# Reading a minibinder interface, mutation by mutation

The target was a bacterial NAD(P)H oxidoreductase.

Target sequence: MNNVLILFAHPRFEKSRVNRLLLKAVGGLEGITVRDLYEEYADFNIDSEKEKMLLLEHETIVWQHPLYNYASPPLIKQWIDLVIEYGWAHGIGGDHLKGKTIFNVLTTGGTRQAYSSGGHGFTLREFLAPFEQTARLCGMHYLPPFVVHGTFLLSDPEIQTYGNLYRSLLSLVTSQKFDPDTVQPYEYLNDWIGSQDAAGAT

Starting minibinder sequence: MLEELYNTIGDDYPGFLKRFEKVLDRMLEEGVSDEETEELLDIFRRIYEILKNAKDPAAIERLEKAFDKFVSTQGFED

This is the structural model for those sequences.
Amino acid sequence: MNNVLILFAHPRFEKSRVNRLLLKAVGGLEGITVRDLYEEYADFNIDSEKEKMLLLEHETIVWQHPLYNYASPPLIKQWIDLVIEYGWAHGIGGDHLKGKTIFNVLTTGGTRQAYSSGGHGFTLREFLAPFEQTARLCGMHYLPPFVVHGTFLLSDPEIQTYGNLYRSLLSLVTSQKFDPDTVQPYEYLNDWIGSQDAAGAT
Amino acid sequence: MLEELYNTIGDDYPGFLKRFEKVLDRMLEEGVSDEETEELLDIFRRIYEILKNAKDPAAIERLEKAFDKFVSTQGFED
């Protein structure tokens, strides 16, 4: 089973019922390490050598964060700038992340319709282009995101359902049989999970 | 204005949606207080439950367009 490193960043974690439940839902799963970046680095002073060591120990990397102003919270950007270093993660001699899997786990106030081609004018995937390009620069397999849309409209049972889907996602992507190419046709990993549950039942 | 909307939720939801959209547009133009924001969120949740139970996807789509306008104008963050 592949190890998963969840790089979680929420500047006001105690205020997010959805992100709290998502992290709780994956708690206790073997092979999963959660790093709360705002807890570890409240001063933005990233220990890049420690972060690189953690990256080496995991085959799957997750950026988990809200979509604030169409981007991540700033600490994710700080982490990328200091940890994704030329000569280590990319460039000459920079093959340490090659072949790893990476994706975003997002929460957003907007509905799924808001991020369709008829909504904001850009899809959610287009807003994630900097993350995708960073993953490609490092030779990683960038997957579609797992997204919780319309967070302010969700009932507590609906949030719990997302938590259950998140557990299923991590179980599926950590399987030794997981092939990153199989998820690429899907807009969101949420859609792919649904197809796997139906296939698994038969 | 919001009290009247609360009193009419569910009576005739096609008509209610039209009235709600007009009230919402006016409130967004004039500015929405934090208290009014919480009241509007509660109204959106109530309508959304009604429409899900009615299984009316066109009405849900209409409500979600209004909601996305509200969220984008107010800059909500979870």

All structures and outcomes here were computed, so each verdict reflects a predicted interface rather than a measured affinity.

## Helix 4 and its neighbours

The first design, Y48->N/E61->Q/E77->R, gave a large predicted loss against the start. In the starting binder, Y48 on helix 3 grazed target L153, the backbone of E61 on helix 4 hydrogen-bonded to target Q113, and E77 in the tail rested against target Y68. The mutant could not be placed reliably on the target, leaving no contacts to show which mutation mattered. The start remained the incumbent, the best design so far.

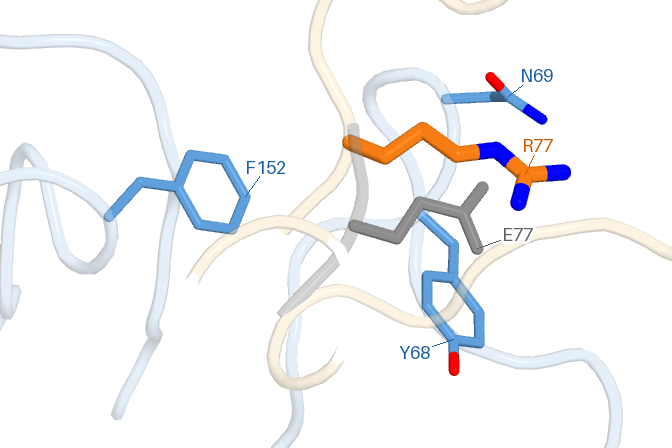
Binder mutation E77->R near target Y68, N69 and F152, with the old side chain in gray, the new one in orange and target residues in blue. Throughout, dashed lines are the polar contacts of just the one model drawn; some don't hold up in repeat predictions, and the text doesn't count them.

F67->Y, on helix 4, brought a predicted gain and became the incumbent. The phenylalanine had packed against target T111 and L153. Tyrosine kept those contacts, extended them to target G109, G150 and F152, and hydrogen-bonded to the G109 backbone. Its added hydroxyl probably suited a site where exposed backbone lay beside hydrophobic side chains. Binder E49 also ceased to sit near the like-charged target E158.

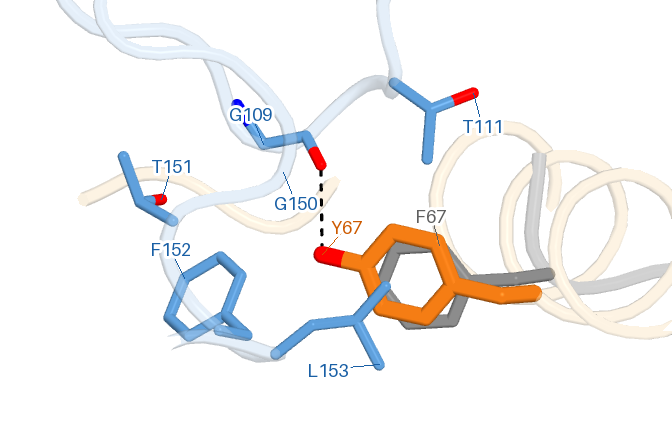
Binder mutation F67->Y among target G109, T111, G150, F152 and L153.

With F44->G/Y67->R/F76->Y came a large predicted loss. Binder F44 had lightly touched target L153, Y67 had occupied the site beside target G109, and F76 had leaned on target F152. No dependable binding arrangement emerged for the mutant. Burying arginine's charge or loosening helix 3 with glycine could each have been costly, but the effects could not be separated.

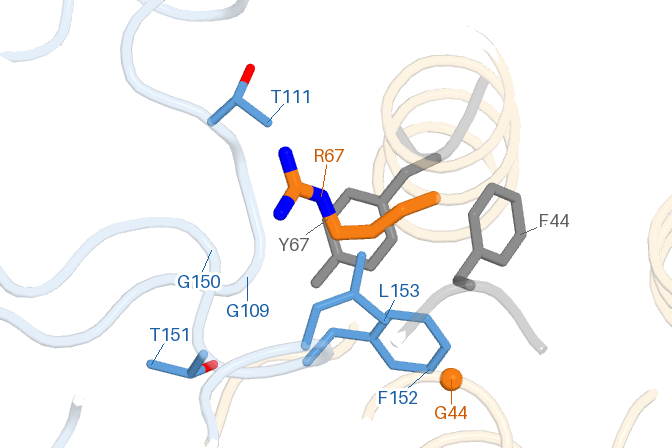
Binder mutations Y67->R/F44->G with target G109, T111, F152 and L153.

D11->T/R26->Q/E61->D left the prediction essentially unchanged and was not kept. Binder positions 11, in a loop, and 26, on helix 2, had no lasting target contact before or after. The shorter D61 retained the backbone hydrogen bond to target Q113 and added one through its side chain, while binder F44 settled against target L153. These extra contacts brought no clear benefit.

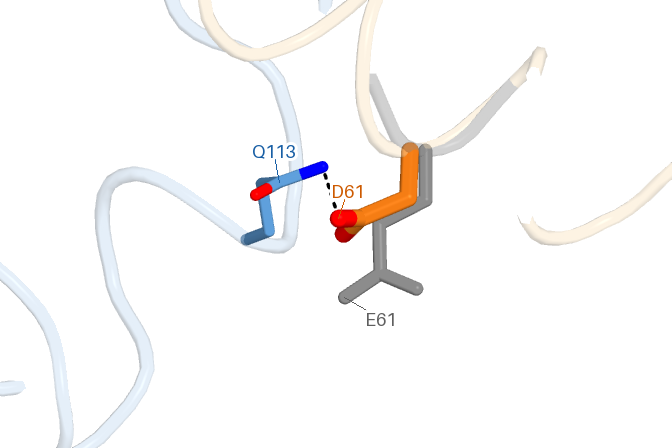
Binder mutation E61->D beside target Q113.

## Around target F152, Q113 and Y68

L41->Y, on helix 3, came out about level with the incumbent, so leucine stayed. Both side chains lay against target F152. Around the larger ring, binder F44 gained contact with target L153, and binder F76 shifted from target F152 to Y68 and N69. Meanwhile binder E77 lost target Y68, and the binder's D78 backbone lost its bond to target H10. The exchanges may have cancelled out.

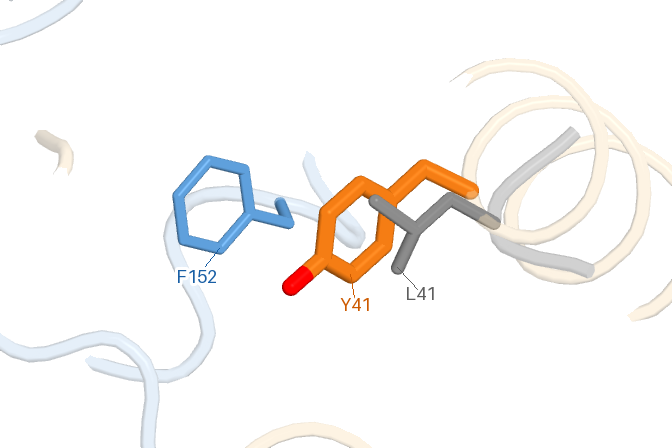
Binder mutation L41->Y against target F152.

A predicted loss followed L41->A/K52->R/E64->K. Alanine at binder position 41 hardly reached target F152, although R52 on helix 3 preserved the salt bridge to target E158. On helix 4, K64 still touched target T111 but gave up glutamate's hydrogen bond to target Q113, and binder E61 and K65 lost Q113 too. Thinner hydrophobic packing and the release of Q113 were both plausible causes.

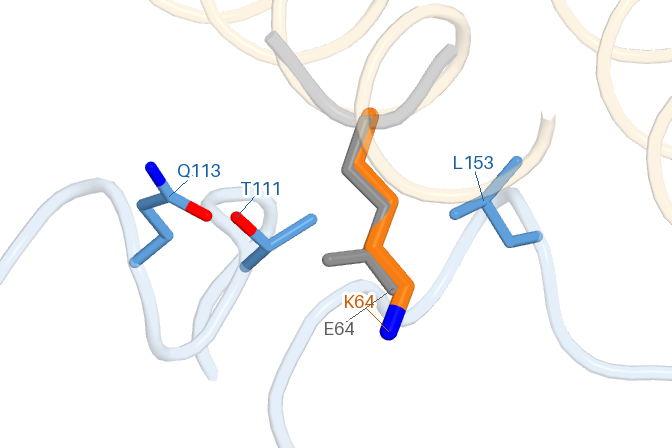
Binder mutation E64->K with target T111, Q113 and L153.

D11->T/E77->S made no appreciable predicted difference, and the incumbent stood. Binder position 11 again had no stable contact with the target. In the tail, serine rested on target Y68 as glutamate had, suggesting that this contact needed neither a negative charge nor a long side chain.

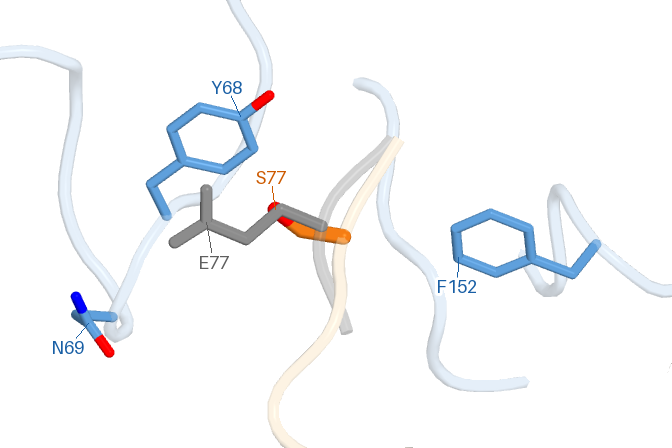
Binder mutation E77->S near target Y68, N69 and F152.

L41->K/F44->K/E77->R produced a large predicted loss. Binder L41 had met target F152, F44 had skimmed target L153, and E77 had touched target Y68; the mutant had no trustworthy placement. Lysines facing that hydrophobic patch would likely have paid a price for shedding water. E77->R had also appeared in the first design, but neither case isolated its effect.

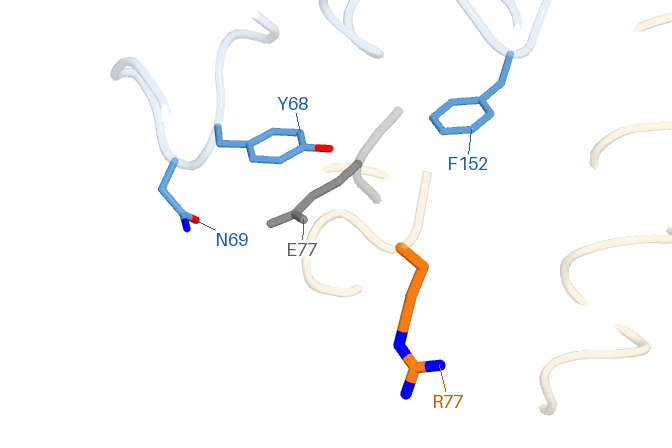
Binder mutation E77->R, laid onto the earlier design's pose, near target Y68, N69 and F152.

The charge reversal K65->E was neutral in the prediction and was not carried forward. On binder helix 4, lysine had lain against target Q113, whereas glutamate only brushed it. That packing therefore looked dispensable, making it a less likely explanation for the earlier loss with L41->A/K52->R/E64->K.

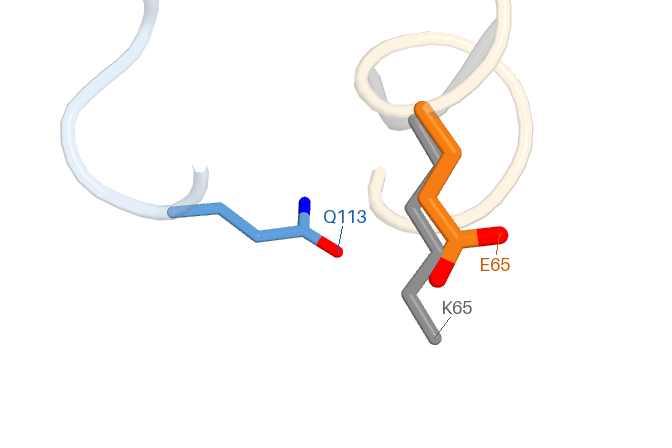
Binder mutation K65->E beside target Q113.

## The target's G109 loop and the binder's tail

For F44->V/Y48->W/Y67->I, the result was a large predicted loss. In the incumbent, binder Y48 packed against target L153, F44 was just within reach of it, and Y67 bonded to the backbone of target G109. The mutant complex was too uncertain to read. Isoleucine has neither tyrosine's ring nor its hydroxyl, which made it a reasonable suspect, though the helix 3 mutations may have contributed.

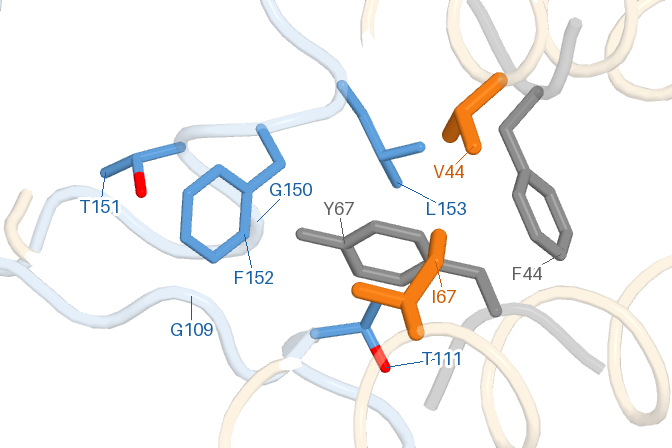
Binder mutations Y67->I/F44->V with target G109, T111, F152 and L153.

K52->Y/Y67->V also registered a large predicted loss, again without a reliable placement. Tyrosine at binder position 52 could not reproduce lysine's salt bridge to target E158. Valine at 67 was probably too short to span target G109, T111 and L153, and its side chain could not hydrogen-bond. Either mutation might have accounted for the outcome.

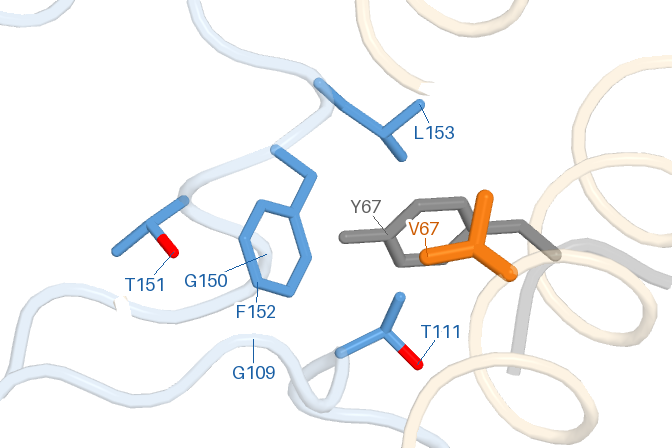
Binder mutation Y67->V among target G109, T111, G150, F152 and L153.

E77->Q yielded neither a predicted gain nor a loss, so glutamate was retained. Glutamine, similar in shape but uncharged, kept the binder's contact with target Y68. Together with the serine variant, it suggested that this tail position tolerated neutral polar residues.

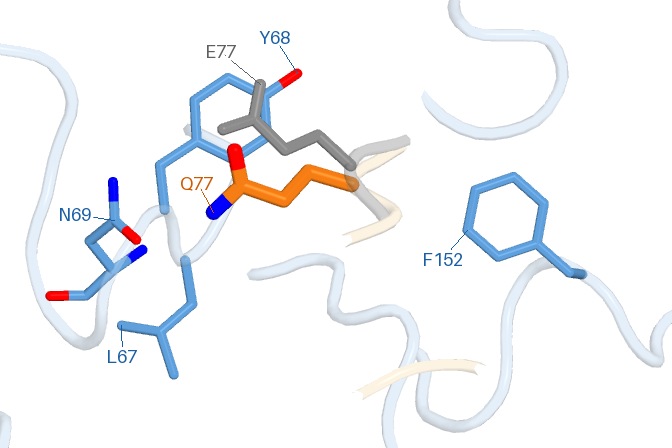
Binder mutation E77->Q near target L67, Y68, N69 and F152.

L24->V/F76->M delivered a predicted gain, and both mutations joined Y67 in the incumbent. Binder position 24, on helix 2, made no persistent target contact in either form. In the tail, methionine lay against target F152 just as phenylalanine had. A flexible side chain may have fitted that ring better, or valine may have altered the binder's own packing, but the contacts did not explain the gain.

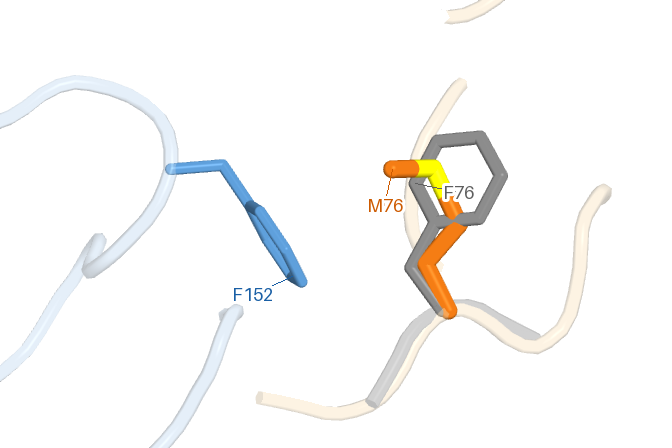
Binder mutation F76->M against target F152.

E64->T/V71->L, both on helix 4, led to a predicted loss against the new incumbent. Binder T64 preserved the packing with target T111 and the hydrogen bond to target Q113, while L71 kept valine's contact with target G109 and also reached target F152. Elsewhere, binder E61 lost its backbone bond to target Q113, Y67 its contact with target G150, and D78 its bond to target S16. The mutations may have fitted locally while nudging the wider interface out of position.

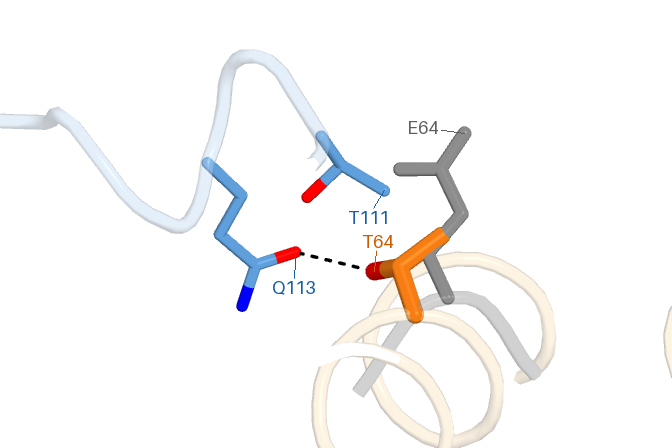
Binder mutation E64->T beside target T111 and Q113.

## Helix 3 and the tail, around target F152 and L153

R45->I/E64->T/E77->W ended in a predicted loss. On binder helix 3, isoleucine still touched target L153 and removed a positive charge near target R17, but forfeited arginine's hydrogen bond to the backbone of target F152. Binder T64 kept target T111, this time without bonding to Q113. Binder W77 spread beyond target Y68 onto P11, R12 and K15.

Binder Y67 also lost target G150 and a bond it had by then formed to the F152 backbone, and binder D78 lost its bond to target S16. Broader packing in the tail apparently did not make up for the missing interactions.

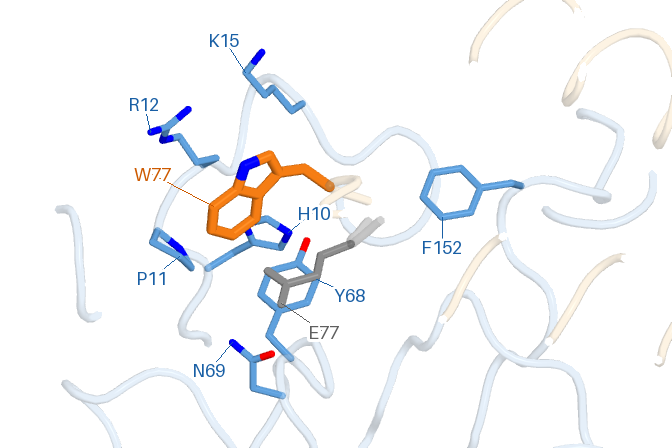
Binder mutation E77->W with target P11, R12, K15 and Y68.

M1->S/E49->Q/M76->L gave a predicted gain, and all three mutations entered the incumbent. Binder E49 on helix 3 had made no consistent contact, but glutamine hydrogen-bonded to target E158 and the backbone of target L153. An amide can donate hydrogen bonds to such oxygens, which a carboxylate cannot. Binder position 1 stayed off the interface, and L76 kept the contact with target F152.

Binder R45 also reached target L154, and E77 bonded to the backbone of target G109. Binder D78 traded its bond to target T151 and its packing with F152 for a bond to the backbone of target R17. Q49 offered the most direct explanation for the gain, although it was never tested alone.

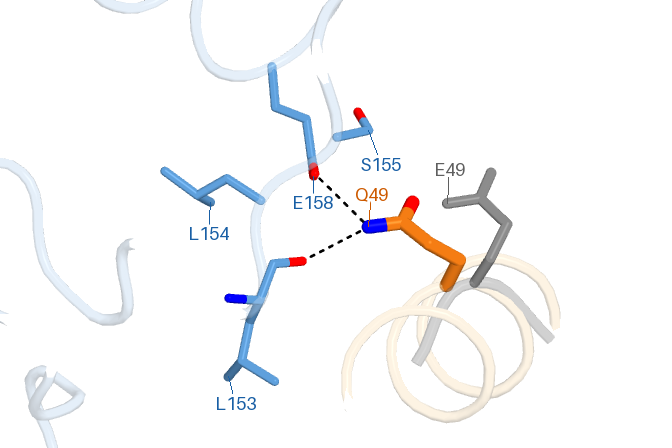
Binder mutation E49->Q with target L153, L154, S155 and E158.

Q49->S/Y67->I/D78->E resulted in a large predicted loss. Serine at binder position 49 lost glutamine's bonds to target L153 and E158. Binder I67 retained only target L153, giving up tyrosine's wider packing and its bonds to the G109 and F152 backbones. At the binder's tip, E78 still bonded to target H10 and S16 and added a bond to T151, but let go of the R17 and V18 backbones. The damage was plausibly spread across these sites.

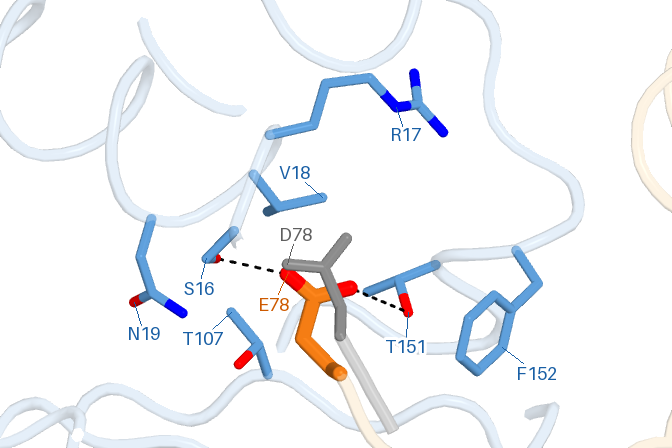
Binder mutation D78->E among target S16, R17, V18, T107 and T151.

L41->V/Y48->W/Y67->W returned a predicted loss. Binder V41 still met target F152, and W48 extended from target L153 to L154 and E158. Binder W67 kept a bond to the backbone of target G109 and packed against F152 and L153, but lost the F152 backbone bond and the packing with G109, T111 and G150. Binder L76 also slipped off target F152. Tryptophan's ring and hydrogen-bond donor may have partly stood in for tyrosine, since this loss was milder than in the other designs replacing Y67.

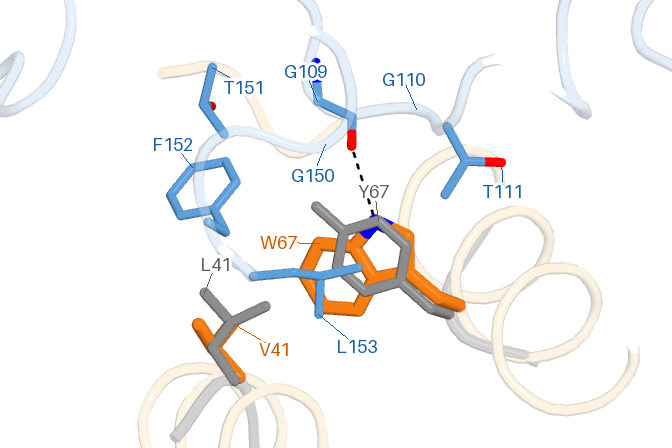
Binder mutations Y67->W/L41->V with target G109, T111, G150, F152 and L153.

## What this target wants from a binder

The best design overall carried M1->S/L24->V/E49->Q/F67->Y/F76->L. It showed a large predicted gain over the start, with a confidently modelled interface.

Final minibinder sequence: SLEELYNTIGDDYPGFLKRFEKVVDRMLEEGVSDEETEELLDIFRRIYQILKNAKDPAAIERLEKAYDKFVSTQGLED

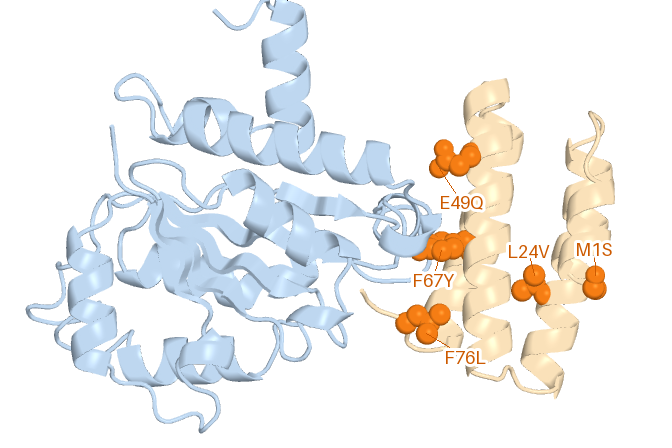
The whole final complex, with the target in pale blue, the binder in pale orange and side chains that differ from the start as orange spheres.

The predictions favoured a binder that covered target F152 and L153 while hydrogen-bonding to the nearby backbone. Tyrosine at binder position 67 did both, and F67->Y was the only gain traced to a single mutation. Binder L41, Y48 and V71 supplied the surrounding packing, with tyrosine also tolerated at 41. Methionine and then leucine at 76 appeared in improved designs, though always alongside other mutations.

Around that centre, the favoured design used polar side chains. Binder R45 and Q49 bonded to the backbone of target F152 to L154, while binder Q49 and the positive K52 engaged target E158. The binder's acidic E64 and D68 held the target's T111 to A114 stretch, and its short D78 bonded to target S16 to V18. Binder positions 61, 65 and 77 accepted some polar substitutions with little effect.

The predictions argued against replacing Y67, putting lysines beside the hydrophobic patch, or trading hydrogen bonds for bulk. Designs that altered binder F44, Y48 or E64, or placed arginine at 77, also lost ground. These warnings all came from combined mutations, so they are less certain than the preference for tyrosine over phenylalanine at 67.